User: The target is a GST-like protein from Alphaproteobacteria: MIELYTWKTANCQKVNIALCEIGLPFRVHPIDLTRGEQKSADHLARNPNGKVPVVTDTETGITLFESGAILLYLANKARCLMPEGDAQKWRAIQWIFWQMAGLGPNAAQVIHFSNAPDGGEEALTRFRGELERLFGVLERELTGKSYLVEDYSMADISIWPWVSRFRRVGLELYDYPEIKRWYLAIADRPGVVDGVRLLQPEAEIAKP

The starting binder is a nanobody, numbered sequentially along its chain: EVQLVESGGGLVQAGGSLRLSCVASGITLSRTMMAWYRQPPGNERDWVATINYERTHYADSVKGRFTVSRDNAKNTLYLQMNSLEPEDTATYYCWDVVRQIWGQGTLVTVSS

This is the structural model for those sequences.
């Protein structure tokens, strides 16, 4: 049984979507970030970093944090959503790391500084400039492709939830036609709709 | 609003078969991750089977004996139960995994 400790964040949605797509049974344990539950003693025992998502697999006794590591674990367990060829597998892994090290952190900083009362205009300009560069990289990579690495994979699942915050980061997908096409195709997937709606049954996917 | 209504439970002898139905309203089953659970008398609910958009998964205790399926035209989830054993005696529930909505349950009693 997969025990999923999750919330409504973009990083949690990666794992929420992945579990819906693979169809393995799972239990949902809401970790309410608005109540500081990620800092509880029980949660810190599962994740010393005090964040979400976290997965415990009761079949293996393994507990994992870091959304990218969880995606790789689940793909290996279910034997799906990763390319089978070595070169393409490592390209999927590199795009997951690209998302975790670049796209996600820069998007989070843009959201933070856009909402700050004294928002640090220089900081916002810097982070938004880098985020736009990263969107340009994604746009060029998706040219002539349905998905990032051949078929739909954990690489797409890692990136898509952060792209779905395009309005919160002050971007419009009409400026990125290949991202828009890719985004809308993934938005139509029932596993993505269900993953977005986990803990949020009325949630709607942002429309460009 | 989402509603799930199970039916098809009853008394059956060991080695027999039974088909449970779960009629859904307010959702489209072909686009919904669904599960069957069972609650033996005096125990907690146990997972039996899951069906998502493309795949099915089964608990080891029912694998090869139980089959989950759906009829999209009738918006109905099925659980075909074969080679029933007294240990299969439980109230059976269908479950909308994402919305976390239970049906009312249907009782299956397997007599020896």
């Amino acid at each position: 049984m997969i025990e999923l400790y999750t919330w409504k964040t973009a990083n949690c949605q990666k794992v929420n979507i992945a579990l819906c797509e693979i169809g393995l049974p799972f239990r949902v344990h809401p970790i309410d970030l608005t109540r500081g539950e990620q800092k509880s003693a029980d949660h810190l025992a599962r994740n010393p970093n005090g964040k979400v998502p976290v997965v415990t697999d009761t079949e293996t006794g393994i507990t994992l944090f870091e959304s990218g590591a969880i995606l790789l674990y689940l793909a290996n367990k279910a034997r799906c959503l990763m390319p089978e060829g070595d070169a393409q597998k490592w390209r999927a892994i590199q795009w997951i790391f690209w998302q975790m090290a670049g796209l996600g952190p820069n998007a989070a900083q843009v959201i933070h500084f856009s909402n700050a009362p004294d928002g640090g205009e220089e900081a916002l300009t810097r982070f938004r400039g880098e985020l736009e560069r990263l969107f340009g990289v994604l746009e060029r990579e998706l040219t002539g492709k349905s998905y990032l690495v051949e078929d739909y994979s954990m690489a797409d699942i890692s990136i898509w939830p952060w792209v779905s915050r395009f309005r919160r980061v002050g971007l419009e997908l009409y400026d990125y036609p290949e991202i828009k096409r890719w985004y809308l195709a993934i938005a139509d997937r029932p596993g993505v709709v269900d993953g977005v709606r986990l803990l949020q049954p009325e949630a709607e996917i942002a429309k460009p | 609003e989402v509603q799930l209504v199970e039916s098809g439970g009853g008394l059956v002898q060991a080695g027999g078969s039974l088909r449970l139905s779960c009629v859904a309203s307010g959702i489209t089953l072909s686009r919904t991750m669904m599960a069957w659970y069972r609650q033996p008398p005096g125990n907690e609910r146990d997972w039996v089977a899951t069906i998502n958009y493309e795949r099915t998964h089964y608990a080891d205790s029912v694998k090869g004996r139980f089959t989950v399926s759906r009829d999209n035209a009738k918006n109905t989830l099925y659980l075909q139960m074969n080679s029933l054993e007294p240990e299969d005696t439980a109230t059976y529930y269908c479950w909308d995994v994402v919305r976390q909505i239970w049906g009312q349950g249907t009782l299956v009693t397997v007599s020896s």

Where do they meet?

Model: The site spans the target's C20 to V28, running from helix through loop to strand, and a helical patch around P190, D194 and R197. The binder reaches it with all three CDR loops and framework W47. Structures and binding changes here are all computed, with no measurement to confirm them. Each variant is built on and compared with the incumbent, the best design so far.

User: After T32R in CDR1, how well does the nanobody bind?

Model: Probably better, so this becomes the incumbent. T32 only grazes target D194, while R32 lies near target R197, a like charge that hardly explains the gain. A wider adjustment may: the binder's M33 backbone now hydrogen-bonds to D194, and its R99 meets target P201. Meanwhile binder Y53 gives up its own bond to D194, and binder E54 nears target E21.

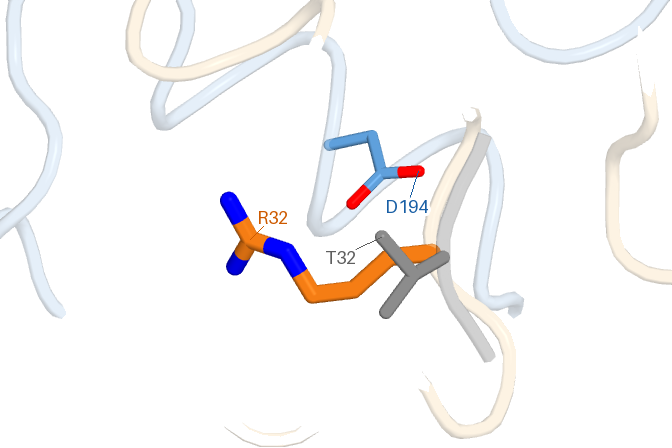
T32R beside target D194, with the old side chain gray, the new one orange and target residues blue. Throughout, dashed lines are the polar contacts of just the one model drawn; the text goes by what most predictions agree on, which may be fewer bonds.

User: Does binding get worse or better with R32H plus H57K in CDR2?

Model: Worse, most likely. H32 hydrogen-bonds to target D194, and K57 touches target G23 as H57 does. However, binder R99 loses the incumbent's salt bridge to target E202. That may contribute, but neither mutation can be singled out.

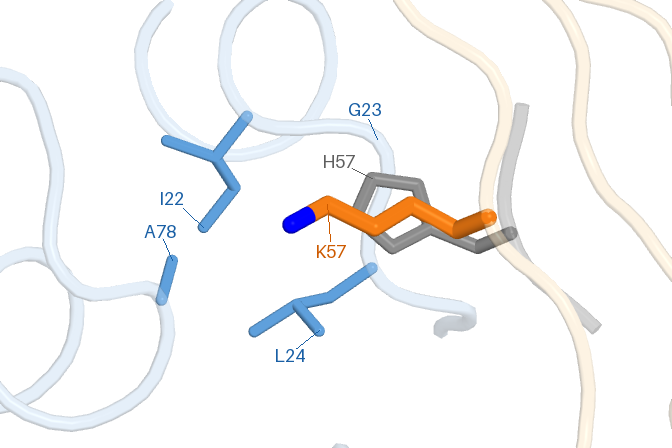
H57K near target I22, G23 and L24.

User: True or false: H57Y with Q100E in CDR3 would cost some binding.

Model: True, a large loss is predicted. In the incumbent, H57 rests on target G23 and Q100 on target V28. The variant cannot be placed reliably on the target, so there are no new contacts to interpret.

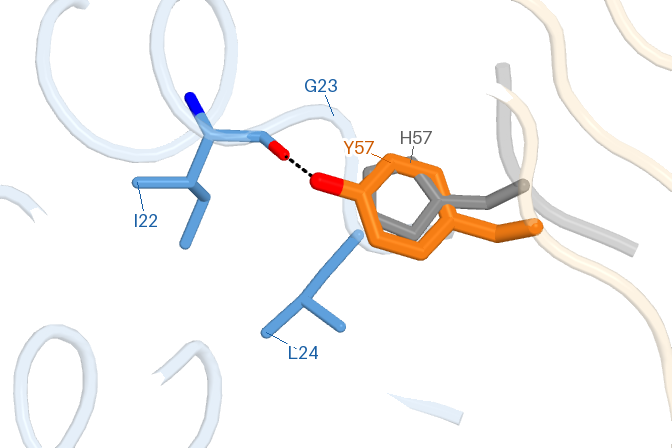
H57Y with target I22, G23 and L24.

User: Does Q100L impair binding?

Model: Yes, it is predicted to. Leucine lies against target V28 just as glutamine does, so the contacts leave the drop unexplained. A greasier side chain is not automatically better beside a hydrophobic residue.

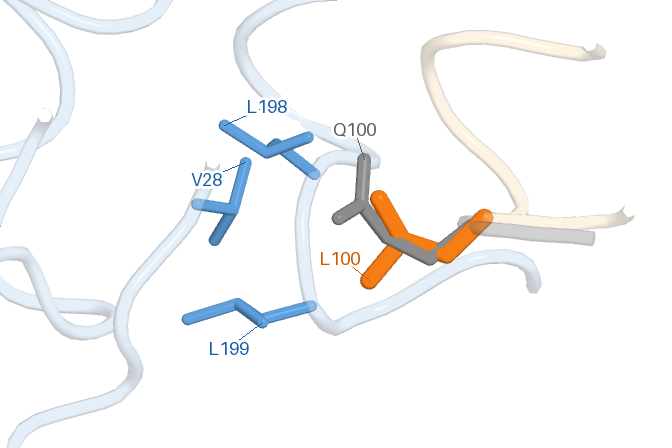
Q100L near target V28, L198 and L199.

User: Is R31A with M33L, both in CDR1, an upgrade?

Model: Yes, a predicted upgrade, and the new incumbent carries both along with T32R. A31 keeps arginine's contact with target P190. L33 drops methionine's contact with target G23 but still covers C20 and F26 and keeps the backbone bond to D194. Between them, binder R32 now forms a salt bridge with D194. That charge pairing plausibly helps, though the credit belongs to the mutations jointly.

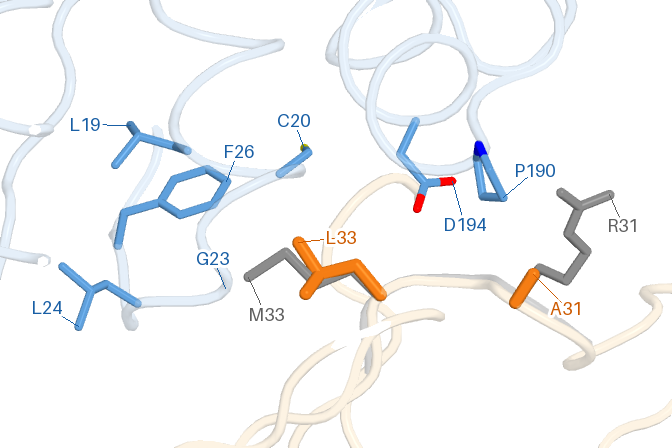
R31A and M33L with target C20, F26, P190 and D194.

User: Could Y53V in CDR2 with V97I in CDR3 cost some grip?

Model: Yes, the modelled grip loosens greatly. In the incumbent, Y53 hydrogen-bonds to target E21 and R189 and leans on P190. Valine has no polar group and keeps only P190. I97 touches target F26 as V97 does, so the missing bonds are the likelier cause, though I97 is not cleared.

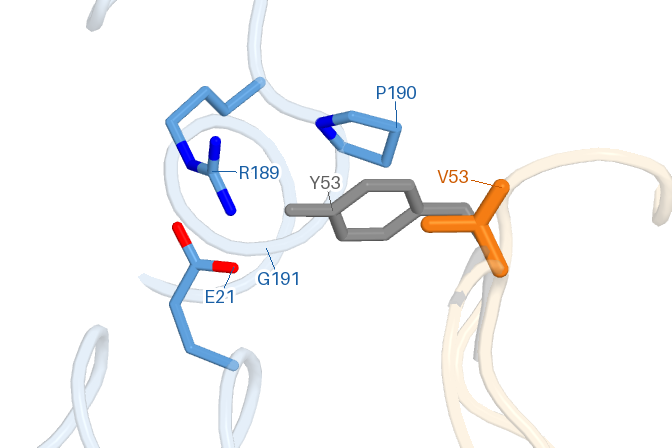
Y53V near target E21, R189 and P190.

User: How well does it bind after A31P?

Model: Probably less well. Proline touches target P190 as alanine does, but binder R32 loses its salt bridge to target D194. Proline restricts the backbone and may shift its neighbor out of position.

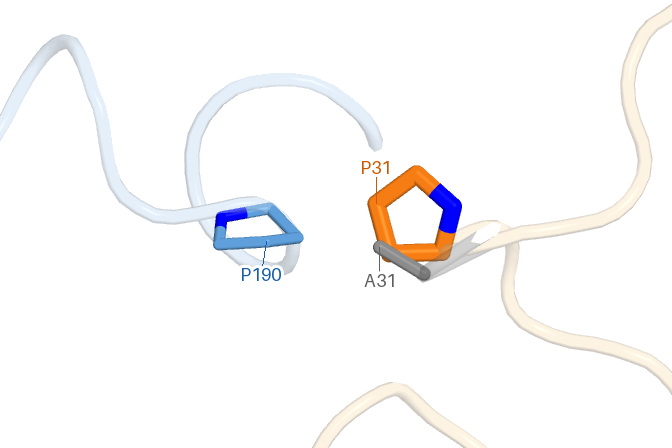
A31P beside target P190.

User: Is binding worse or better with R55W in CDR2?

Model: Much worse, most likely. R55 hydrogen-bonds to the backbone of target E21 and lies against C80. With tryptophan, no dependable bound arrangement emerges. A rigid, bulky ring may fit poorly where a flexible chain reaches in.

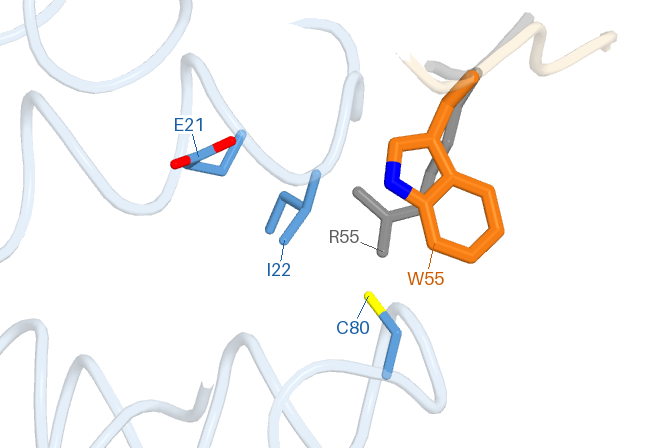
R55W with target E21, I22 and C80.

User: True or false: Y53E would cost some binding.

Model: True, binding is predicted to fall. Glutamate keeps the contact with target P190 but loses tyrosine's hydrogen bonds to E21 and R189. Valine loses the same bonds, which suggests that tyrosine's reach and hydroxyl matter, and that polarity alone is not enough.

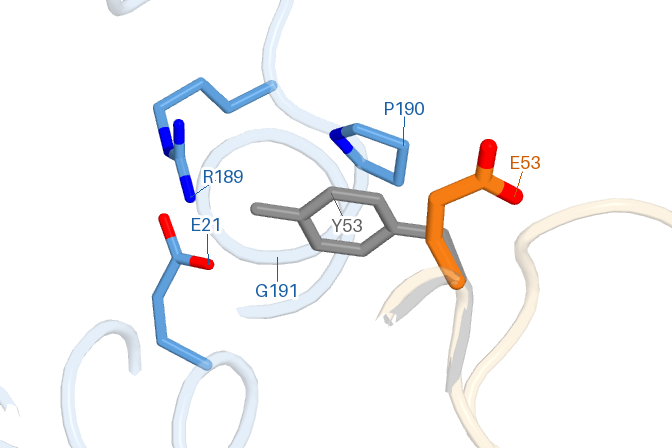
Y53E near target E21, R189 and P190.

User: Does R32V impair binding?

Model: Yes, severely in the prediction. Short, uncharged valine barely reaches target D194, so the salt bridge goes. Binder R99 also moves near target R197, a potentially repulsive pairing.

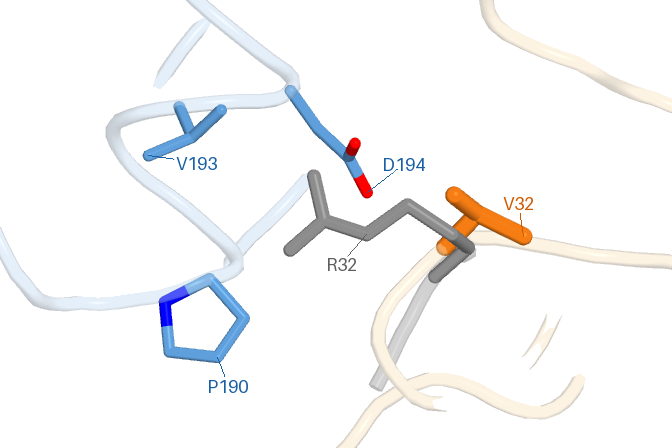
R32V near target P190, V193 and D194.

User: Is L33H with E54Q in CDR2 an upgrade?

Model: No, a steep predicted downgrade. Q54 replaces a like-charge encounter with target E21 by a hydrogen bond to its backbone, which looks favorable. H33 keeps target F26, touches G23 and bonds to the L24 backbone, but loses leucine's contact with C20 and backbone bond to D194. Binder R32's salt bridge also goes. Losing that hold on D194 may outweigh the new bonds, although the mutations' effects are entangled.

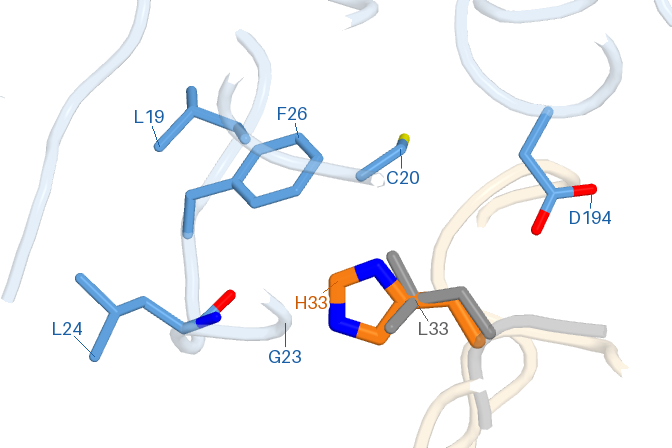
L33H among target C20, G23, L24, F26 and D194.

User: Could L33F with R55K cost some grip?

Model: No, the predicted grip stays about the same, and the incumbent stands. F33 keeps leucine's contacts and adds target G23. K55 loses arginine's bond to target E21 and only brushes that area, and binder R32's salt bridge disappears. In exchange, binder T50 bonds to the target's G23 backbone and touches P25. The gains may offset the losses, so neither lost interaction seems indispensable.

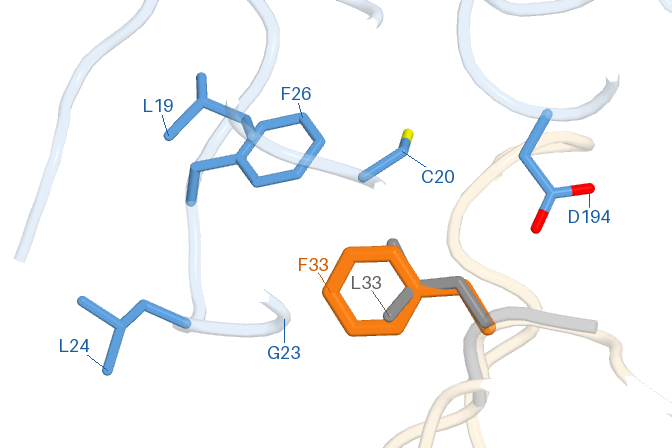
L33F among target C20, G23, F26 and D194.

User: After R55F with Q100F, how well does it bind?

Model: Probably far less well. F100 keeps target V28 and adds L199, but F55 loses arginine's hold on target E21 and C80. Binder R99 also nears target R197. The result fits a poor tolerance for rings at binder position 55, without isolating that cause.

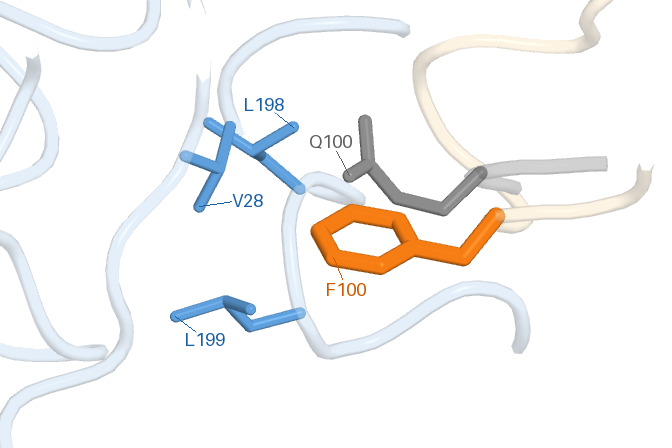
Q100F near target V28, L198 and L199.

User: Does binding get worse or better with R55N plus H57Q?

Model: Far worse, most likely. In the incumbent, R55 and H57 hydrogen-bond to the backbone of target E21 and I22 respectively, and H57 also lies on G23 and L24. Both replacements can hydrogen-bond in principle, but the modelled complex is too uncertain to show what they do.

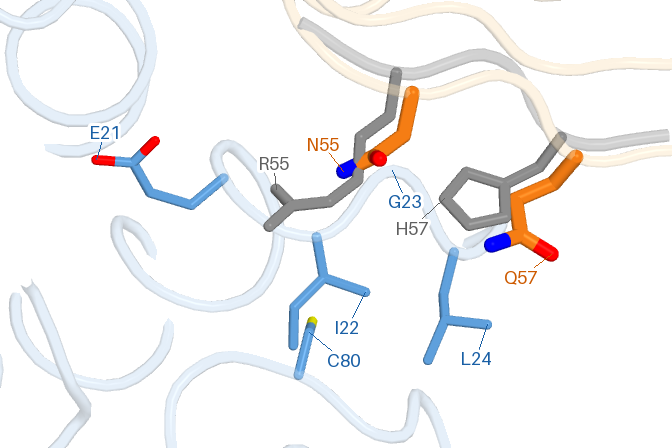
R55N and H57Q with target E21, I22, G23, L24 and C80.

User: True or false: H57Y with Q100L would cost some binding.

Model: True, and the predicted loss is large. L100 still touches target V28. Y57 keeps the bond to target I22 but shifts its packing from G23 and L24 to I22 and G23, while binder R55 loses its bond to target E21. Q100L alone is unfavorable on an earlier incumbent, so both mutations may contribute.

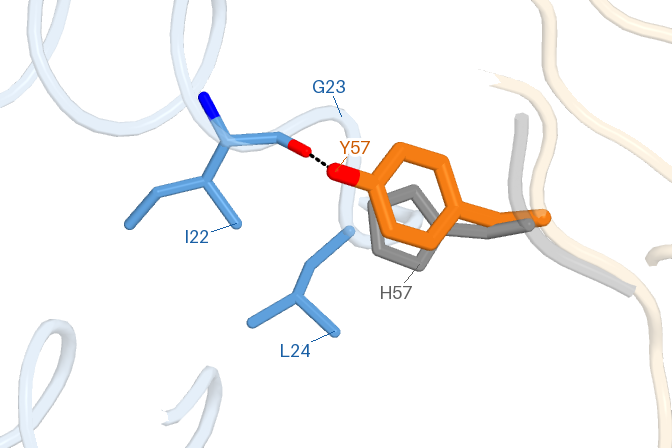
H57Y beside target I22, G23 and L24.

User: Does R32Y impair binding?

Model: Yes, heavily by prediction. Tyrosine only skims target D194 and R197, the salt bridge is lost, and binder R99 again approaches R197. With valine and tyrosine both faring badly, arginine's flexible reach and charge seem to matter more than bulk.

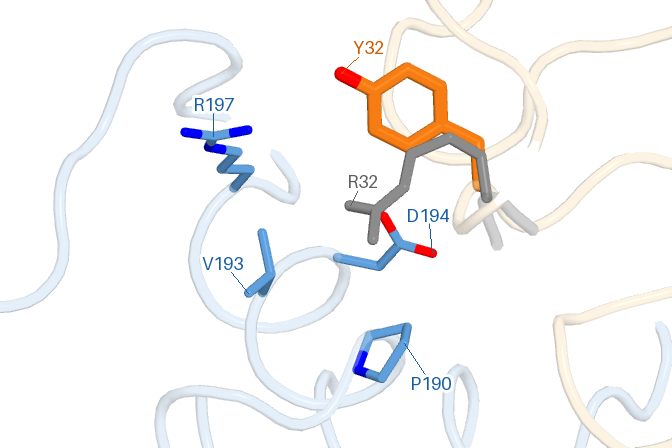
R32Y near target P190, V193, D194 and R197.

User: Is H57Y alone an upgrade?

Model: No, a large predicted downgrade. Tyrosine sits on target L24 and P25, giving up histidine's bond to I22 and contact with G23. Binder R55 again loses its bond to target E21. This mutation is enough to do the damage, perhaps because the larger ring unsettles CDR2 along the target's backbone.

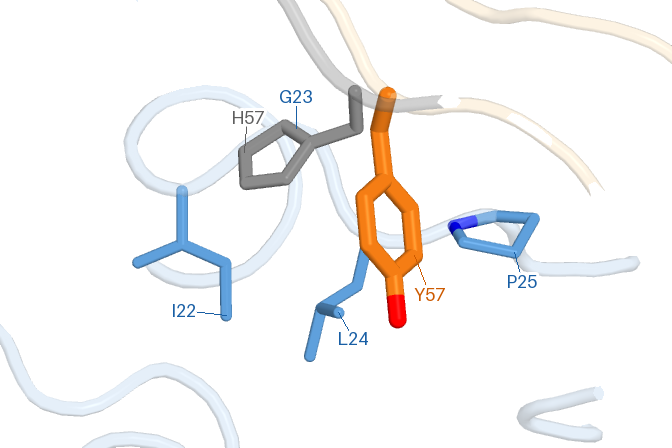
H57Y near target I22, G23, L24 and P25.

User: Which design comes out best overall?

Model: The one carrying R31A, T32R and M33L. It is predicted to bind far better than the start, with a confidently modelled interface.

Its sequence is: EVQLVESGGGLVQAGGSLRLSCVASGITLSARLMAWYRQPPGNERDWVATINYERTHYADSVKGRFTVSRDNAKNTLYLQMNSLEPEDTATYYCWDVVRQIWGQGTLVTVSS

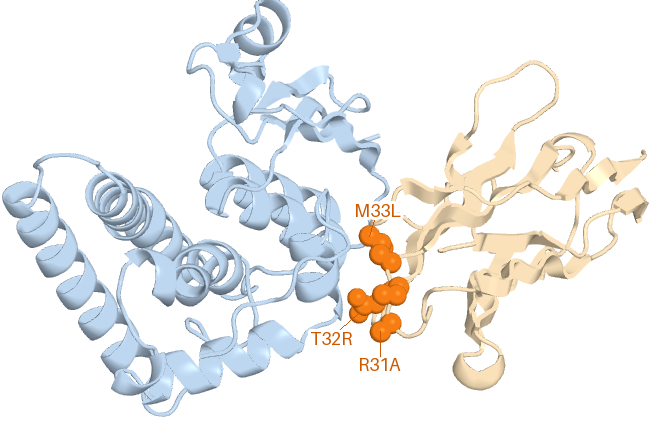
The final complex, with the target pale blue, the binder pale orange and side chains that differ from the start as orange spheres.

User: What does this target want from a binder?

Model: In CDR1, the predictions favor arginine at 32, within reach of target D194. Beside it they favor a hydrophobic residue at 33, covering target C20 and F26 while its backbone bonds to D194. Leucine serves, and phenylalanine is tolerated alongside R55K. Alanine at 31 is enough to meet target P190.

In CDR2, they favor hydrogen bonding with the right shape: Y53 to target E21 and R189, and N52, R55 and H57 along the target's backbone from C20 to I22. In CDR3, V97 and V98 supply packing against target F26 and the D194 helix, and glutamine is preferred to leucine at 100.

The predictions argue against binder proline at 31, valine or tyrosine at 32, glutamate at 53, tryptophan at 55 and tyrosine at 57. Histidine at 33, valine at 53 and phenylalanine at 55 are suspect too, though each appears only with another mutation. An added contact is a poor guide by itself, because a mutation can disturb the bonds its neighbors make.